Changes to a minibinder against a Haloferax pterin cluster protein

The target is a pterin cluster protein from an unclassified Haloferax, possibly one domain of it: MTTTVEVNLTGHVRSAAGTHQVEFTFAGETLRAFLDAFFEAYDVRDLVIAEREADATTRGWARVEQPPGTWRKNPEGEQTRPYARVLVNGVFNENLDGFDTLLEDGDRVALMKPFLYCV

The starting binder is: SMSLKDALRILKNLLRKIKEDKATQAQIKKVLEIVHPNVTEHKDLSDALTDIIDVFSSTPKLSKLSQIKLVEMAIRMTEVAIIKEANQ

Co-folded model of the target and the binder:
Amino acid sequence: MTTTVEVNLTGHVRSAAGTHQVEFTFAGETLRAFLDAFFEAYDVRDLVIAEREADATTRGWARVEQPPGTWRKNPEGEQTRPYARVLVNGVFNENLDGFDTLLEDGDRVALMKPFLYCV
Amino acid sequence: SMSLKDALRILKNLLRKIKEDKATQAQIKKVLEIVHPNVTEHKDLSDALTDIIDVFSSTPKLSKLSQIKLVEMAIRMTEVAIIKEANQ
């Protein structure tokens, strides 16, 4: 089973990839499967995915943890570590099912660098 | 010319309008484009605005929550720039 999406590369990700839009086909149907395949083709993983929280905390000195395979919304008022800020049809993945979000043919997926100071 | 505190005031007013359903996506983009050239000496803020404006340009219909989140990012980066300037 394959899924084809329209990928919009924005800001720093656009500059690093050398293009701003590409139609991309991948095996599977999840945002996770898309990202895994996309990062094999385009060397932009480090701009899109935040692995560690080293400098995510700016106030309150909150610790954050990025759980494997599952997105969780941080509690209100706590500093979050950056992870992926991916838009699916204009909606951030944190307001969907995170990396488990299902994609369909013709979906628009926008990739941007997560800013460390945002909560 | 626009100070960082002026930029912050403008962005906070914009956020209020978005929450009140009084700003279109095109209007939001235009406000960000007015602020951006006035903060070029603040590299992290300028880079963030470049990225945010690019998202508004490349995404035909952002949800209201996404518009709010993007402008909140701009506000936070402006607040950080104000703190950095005060600590010089």

All structures here are computed, and every reported effect is a prediction, not a measurement.

The first mutant combines A48->K and L62->A. Binder A48, in helix 3, rests against target F115, and the loop residue L62 lies on target G90. Should the pair be adopted, the target is predicted to be held more weakly, so the starting design remains the incumbent. The lysine trades F115 for a hydrogen bond to the target's K113 backbone, the alanine only grazes G90, and binder S66 loses a hydrogen bond to target F92. Either change could be responsible.

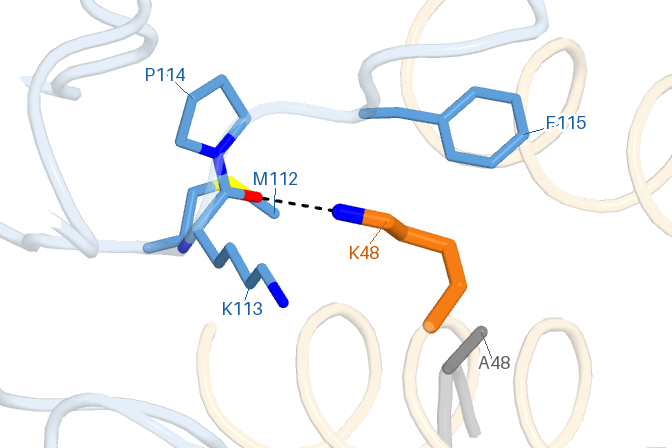
A48->K near target K113 and F115, with the old side chain gray, the new one orange and target residues blue. Dashes in these pictures mark polar contacts in a single prediction; the text follows the consensus of the predictions, so the two can differ.

Next is D54->S, in helix 3. The aspartate touches target T10, hydrogen-bonds to the G11 backbone and forms a salt bridge with R14. Predicted binding is worse than the incumbent's. Serine keeps only the T10 contact, presumably because it lacks both the reach and the charge for the other two.

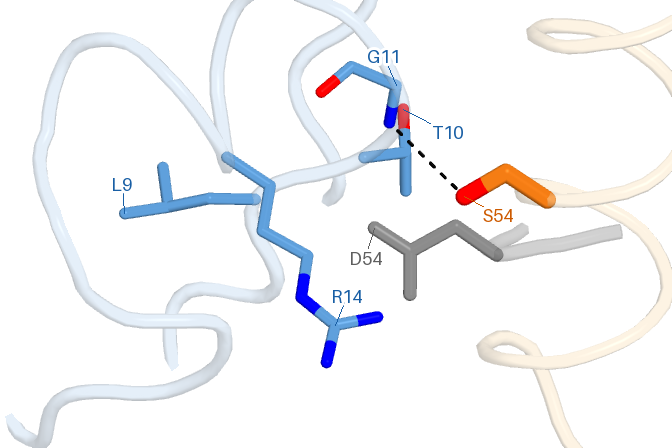
D54->S with target T10, G11 and R14.

K69->F alters a helix 4 lysine that lies on target F92 and pairs with E94, though close to the like-charged R85. This mutant is expected to associate less readily. The ring meets target W71, R85 and F92, while binder M73 loses R85. The added packing apparently does not compensate for giving up a polar tip.

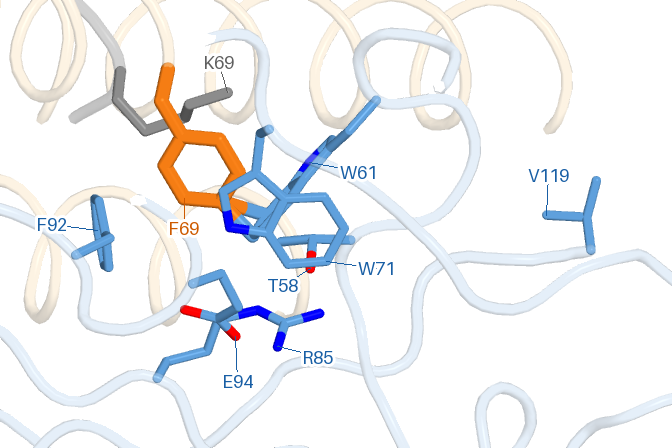
K69->F among target W71, R85, F92 and E94.

A48->V enlarges the alanine beside target F115. With valine there, the model holds the target about as tightly, and the incumbent stays. The valine makes no lasting contact, which suggests that the alanine's contributes little.

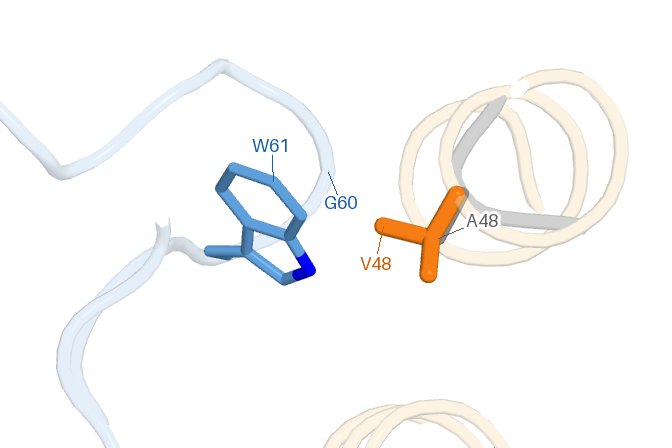
A48->V near target G60 and W61, with the old binder laid onto the new pose.

D51->L replaces a helix 3 aspartate that touches target G11 and F115 and hydrogen-bonds to both the backbone and side chain of H12. Predicted binding is far worse, and the model finds no convincing placement for the binder. Leucine is bulkier and cannot hydrogen-bond through its side chain, a likely mismatch for this polar spot.

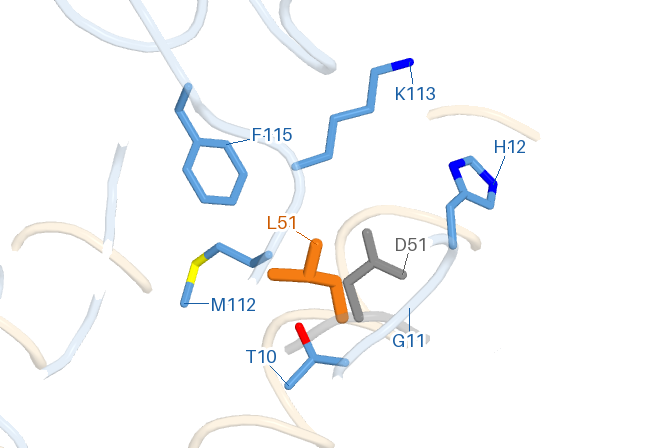
D51->L with target T10, G11, H12 and F115.

A48->M with L62->S revisits the residues lying on target F115 and G90. This mutant is predicted to associate less readily than the incumbent. Both contacts survive, and binder T59 also reaches G90, so the contacts do not explain the drop. Shortening L62 is common to this mutant and the first, making it a suspect, though it is never tested alone.

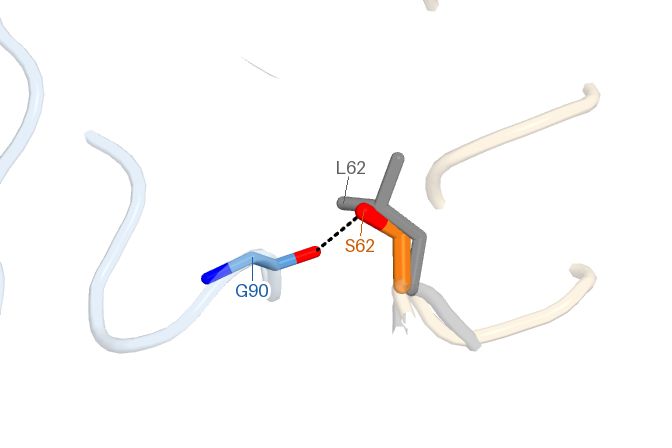
L62->S beside target G90, with the old binder laid onto the new pose.

S66->I changes a helix 4 serine that sits against target F92 and hydrogen-bonds to the backbone of G90 and F92. With isoleucine, the predicted hold is far weaker, and no reliable pose emerges. A branched hydrocarbon probably crowds a backbone edge that the small hydroxyl fits.

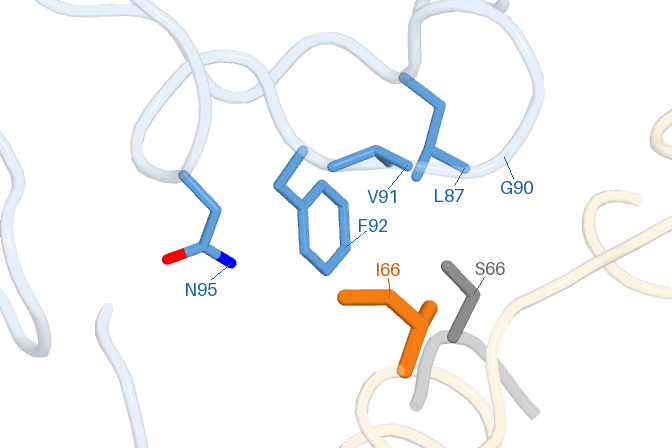
S66->I with target G90, V91 and F92.

K69->Y and R76->Y come together in helix 4, where the lysine contacts target F92 and E94 and the arginine lies on Y117. Computed binding falls below the incumbent's. Y69 meets target W61 and F92, while Y76 leaves Y117 for V64 and P68. Binder S66 loses its bond to F92, and M73 exchanges target R85 for W61. The disturbance is widespread, and this pair alone cannot assign it.

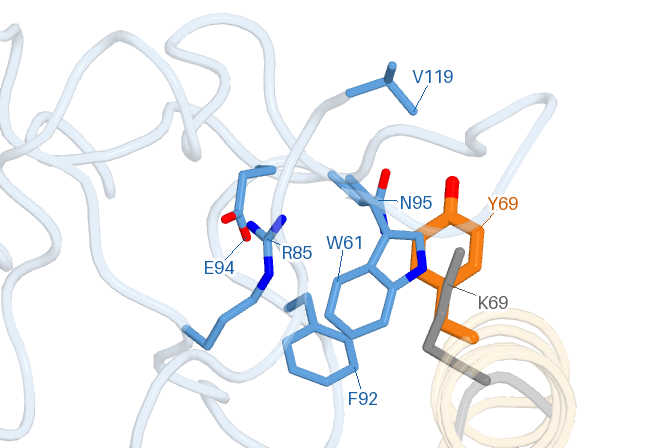
K69->Y in the double mutant, with target W61, R85, F92 and E94.

K69->Y is then made alone, again replacing the lysine on target F92 and E94. It is expected to associate about as readily as the incumbent, which stays. Tyrosine keeps F92 and hydrogen-bonds to target N95, so the salt bridge appears dispensable, and the hydroxyl may supply what phenylalanine lacked. The comparison also implicates R76->Y in the previous loss.

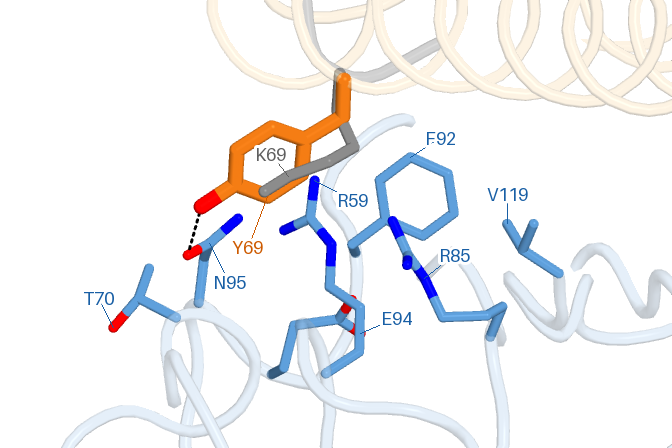
K69->Y alone, with target R85, F92, E94 and N95.

V55->T is paired with L70->F. Binder V55, in helix 3, touches target T10, L87 and M112, and L70, in helix 4, touches F92 and M112. Should both be adopted, the modelled grip is far weaker, with no trustworthy pose. Threonine brings a hydroxyl to a greasy patch and phenylalanine may overfill it, but their effects cannot be separated.

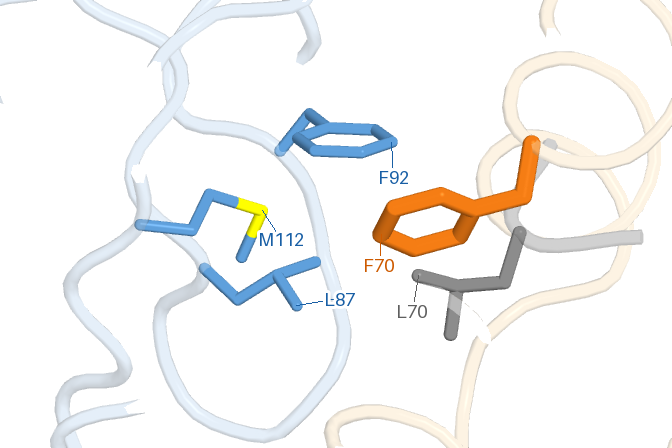
L70->F with target L87, F92 and M112.

I18->V trims a helix 1 residue that has no steady contact with the target. Predicted binding is better, and this mutant becomes the incumbent. The valine also stays clear of the target, but binder R76 and M77 now reach target C118. A small adjustment in how the helices pack could account for this indirect gain.

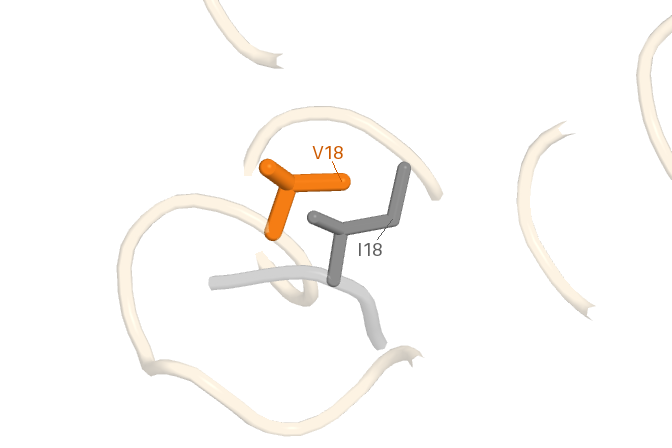
I18->V, with no target residue near enough to draw.

K61->Q changes a loop lysine that only brushes target N89 and G90. The mutant should associate about as readily, by prediction, and is not kept. Glutamine brushes the same residues and R108, while binder P60 loses its contact with R108. This peripheral charge seems to matter little.

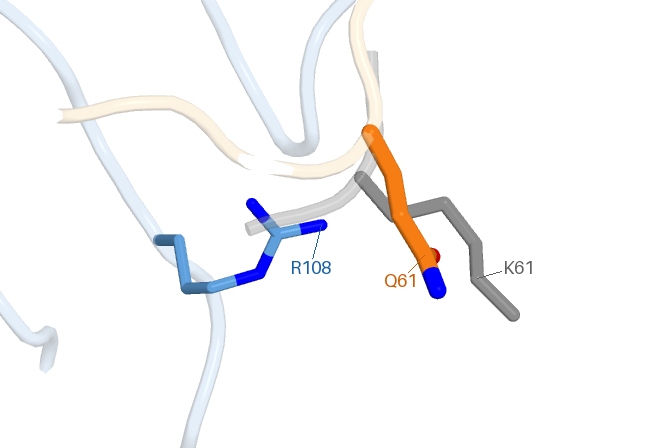
K61->Q near target R108.

R76->S shortens the arginine that now lies across target Y117 and C118. With serine, the target is predicted to be held more weakly. It loses C118 and scarcely reaches Y117, although binder V55 picks up target L87. As with tyrosine here, leaving Y117 accompanies a loss, so arginine's long, flexible chain probably suits this surface.

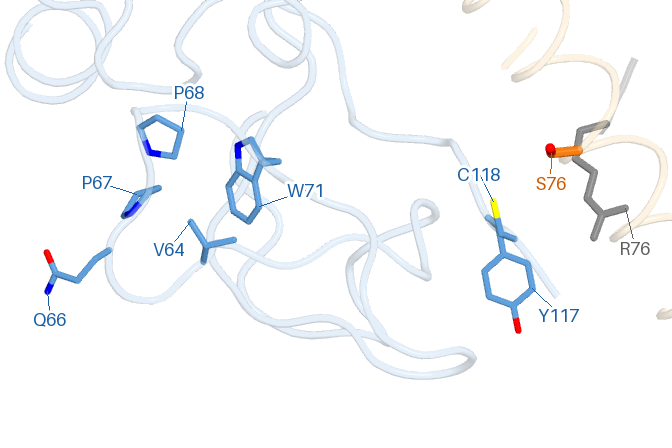
R76->S with target P68, W71, Y117 and C118.

I52->V and S66->E alter a helix 3 isoleucine on target F115 and the serine bonded to the target's G90 and F92 backbone. Computed binding is far worse than the incumbent's. The pose shifts, V52 leaves F115, and binder D51 loses its contacts with target G11 and H12. E66 bonds to target F92 and N95 but not G90. Given the isoleucine result, excess bulk at 66 is a plausible cause, though I52->V may contribute.

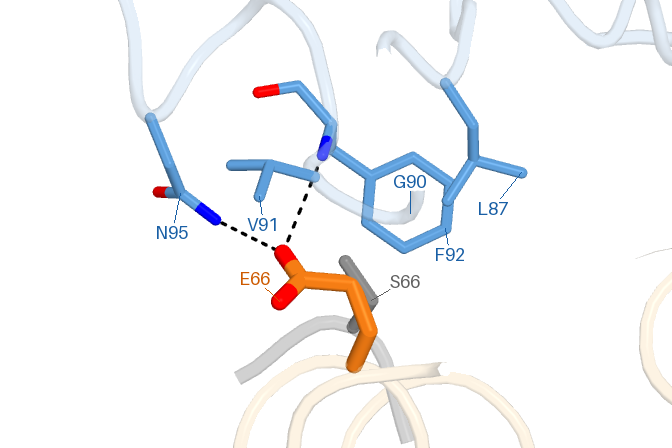
S66->E with target G90, V91, F92 and N95.

A23->V accompanies D54->E. The alanine is in a loop without target contacts, and the aspartate engages target T10, G11 and R14. This mutant is predicted to associate more readily and becomes the incumbent. V23 makes no steady contact, and E54 keeps all three partners. Nearby, binder D47 gains a hydrogen bond to target H12, while D51 moves its backbone bond from H12 to G11. The longer acid may let helix 3 settle differently, but neither change is isolated.

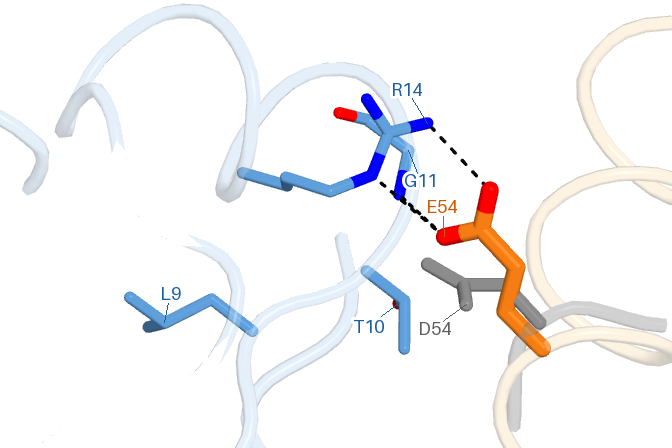
D54->E with target T10, G11 and R14.

K69->Q replaces a lysine that, in this incumbent, lies on target F92 near R85 and hydrogen-bonds to the V119 backbone. Should it be adopted, the expected hold is weaker. Glutamine keeps F92 and bonds to target E94 and N95, but V119 is released and binder R76 loses target C118. Polarity alone is evidently not enough, and the longer reach of lysine or tyrosine may matter too.

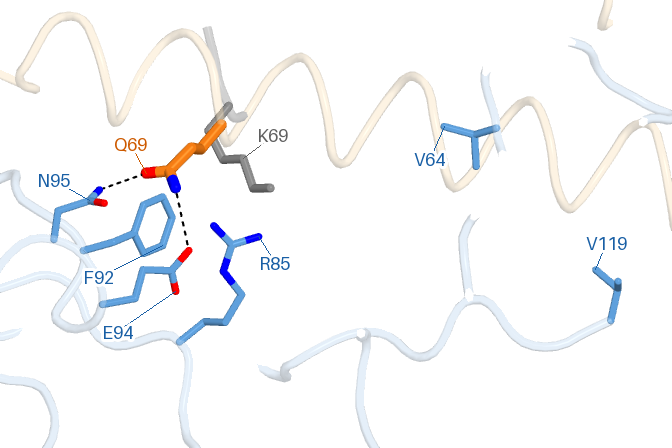
K69->Q with target F92, E94, N95 and V119.

D51->S is combined with S63->A. The aspartate now touches target T10 and F115 and bonds to the G11 backbone, while the loop serine bonds to target G90 through both backbone and side chain. Predicted binding is better, giving a new incumbent. S51 hydrogen-bonds to T10 and keeps F115, A63 retains the backbone bond to G90, and binder M73 gains target F92. Serine may offer a hydrogen bond without the cost of burying a charge, which fits leucine's poor showing at 51, although the two changes share the credit.

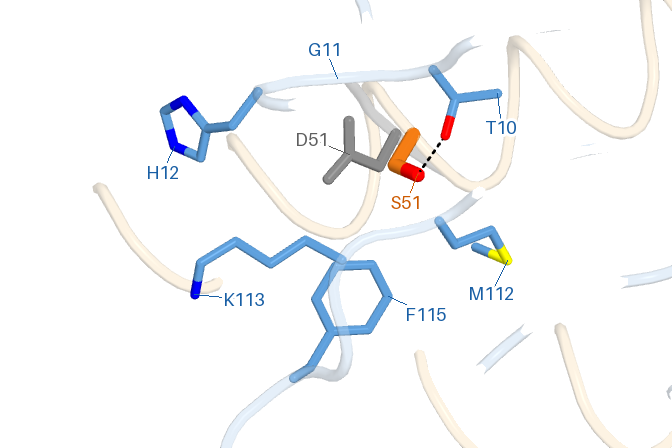
D51->S with target T10, G11, H12 and F115.

K61->Q with L62->F changes the loop lysine grazing target N89 and G90 and the leucine resting on G90. This mutant is expected to associate far less readily and is dropped. F62 adds target L87, but binder I52 loses target F115, and K69 exchanges its bond to target V119 for one to N95. Since K61->Q was neutral in an earlier background, the likelier cause is the ring wedging the binder out of position.

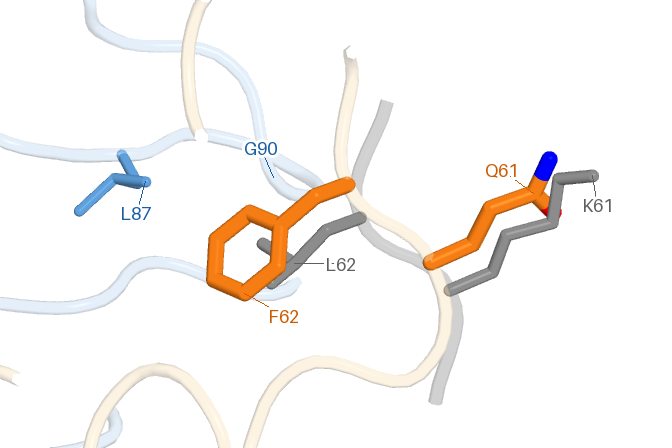
L62->F and K61->Q with target L87 and G90.

The best design carries I18->V, A23->V, D51->S, D54->E and S63->A. It has a confidently modelled interface and is predicted to bind far better than the start: SMSLKDALRILKNLLRKVKEDKVTQAQIKKVLEIVHPNVTEHKDLSDALTSIIEVFSSTPKLAKLSQIKLVEMAIRMTEVAIIKEANQ

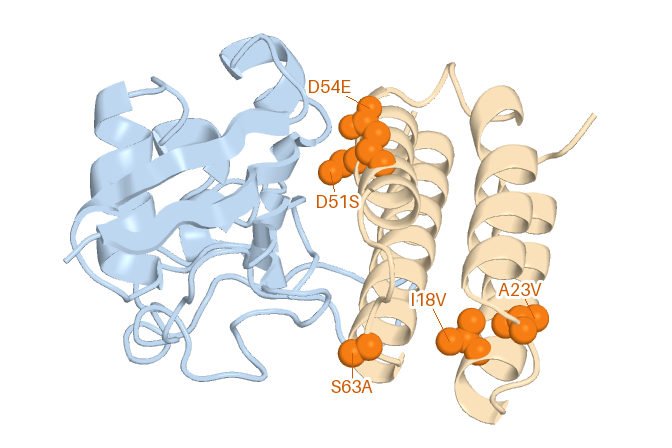
The final complex, with the target pale blue, the binder pale orange and side chains that differ from the start as orange spheres.

The predictions favor a binder that grips this target with helices 3 and 4 and the loop between them. Helix 3 wants an acid at 54 for target G11 and R14, and a small hydrogen-bonding residue at 51 beside T10. In the middle, binder I52, V55, L70, M73 and M77 cover the target's hydrophobic L87, F92, M112 and F115, and are best left nonpolar and near their present size, though none was varied alone.

Along the target's G90 and F92, the predictions favor serine at binder 66, leucine at 62 and a backbone hydrogen bond from 63, whose hydroxyl is expendable. Position 69 prefers a long side chain with a polar tip, and 76 an arginine lying on target Y117 and C118. Positions 48 and 61 tolerate at least modest changes, and positions away from the interface, such as 18, are worth exploring. The things to avoid are a bulky hydrophobe at 51, a larger residue at 66, loss of the acid at 54 and, probably, a ring at 62.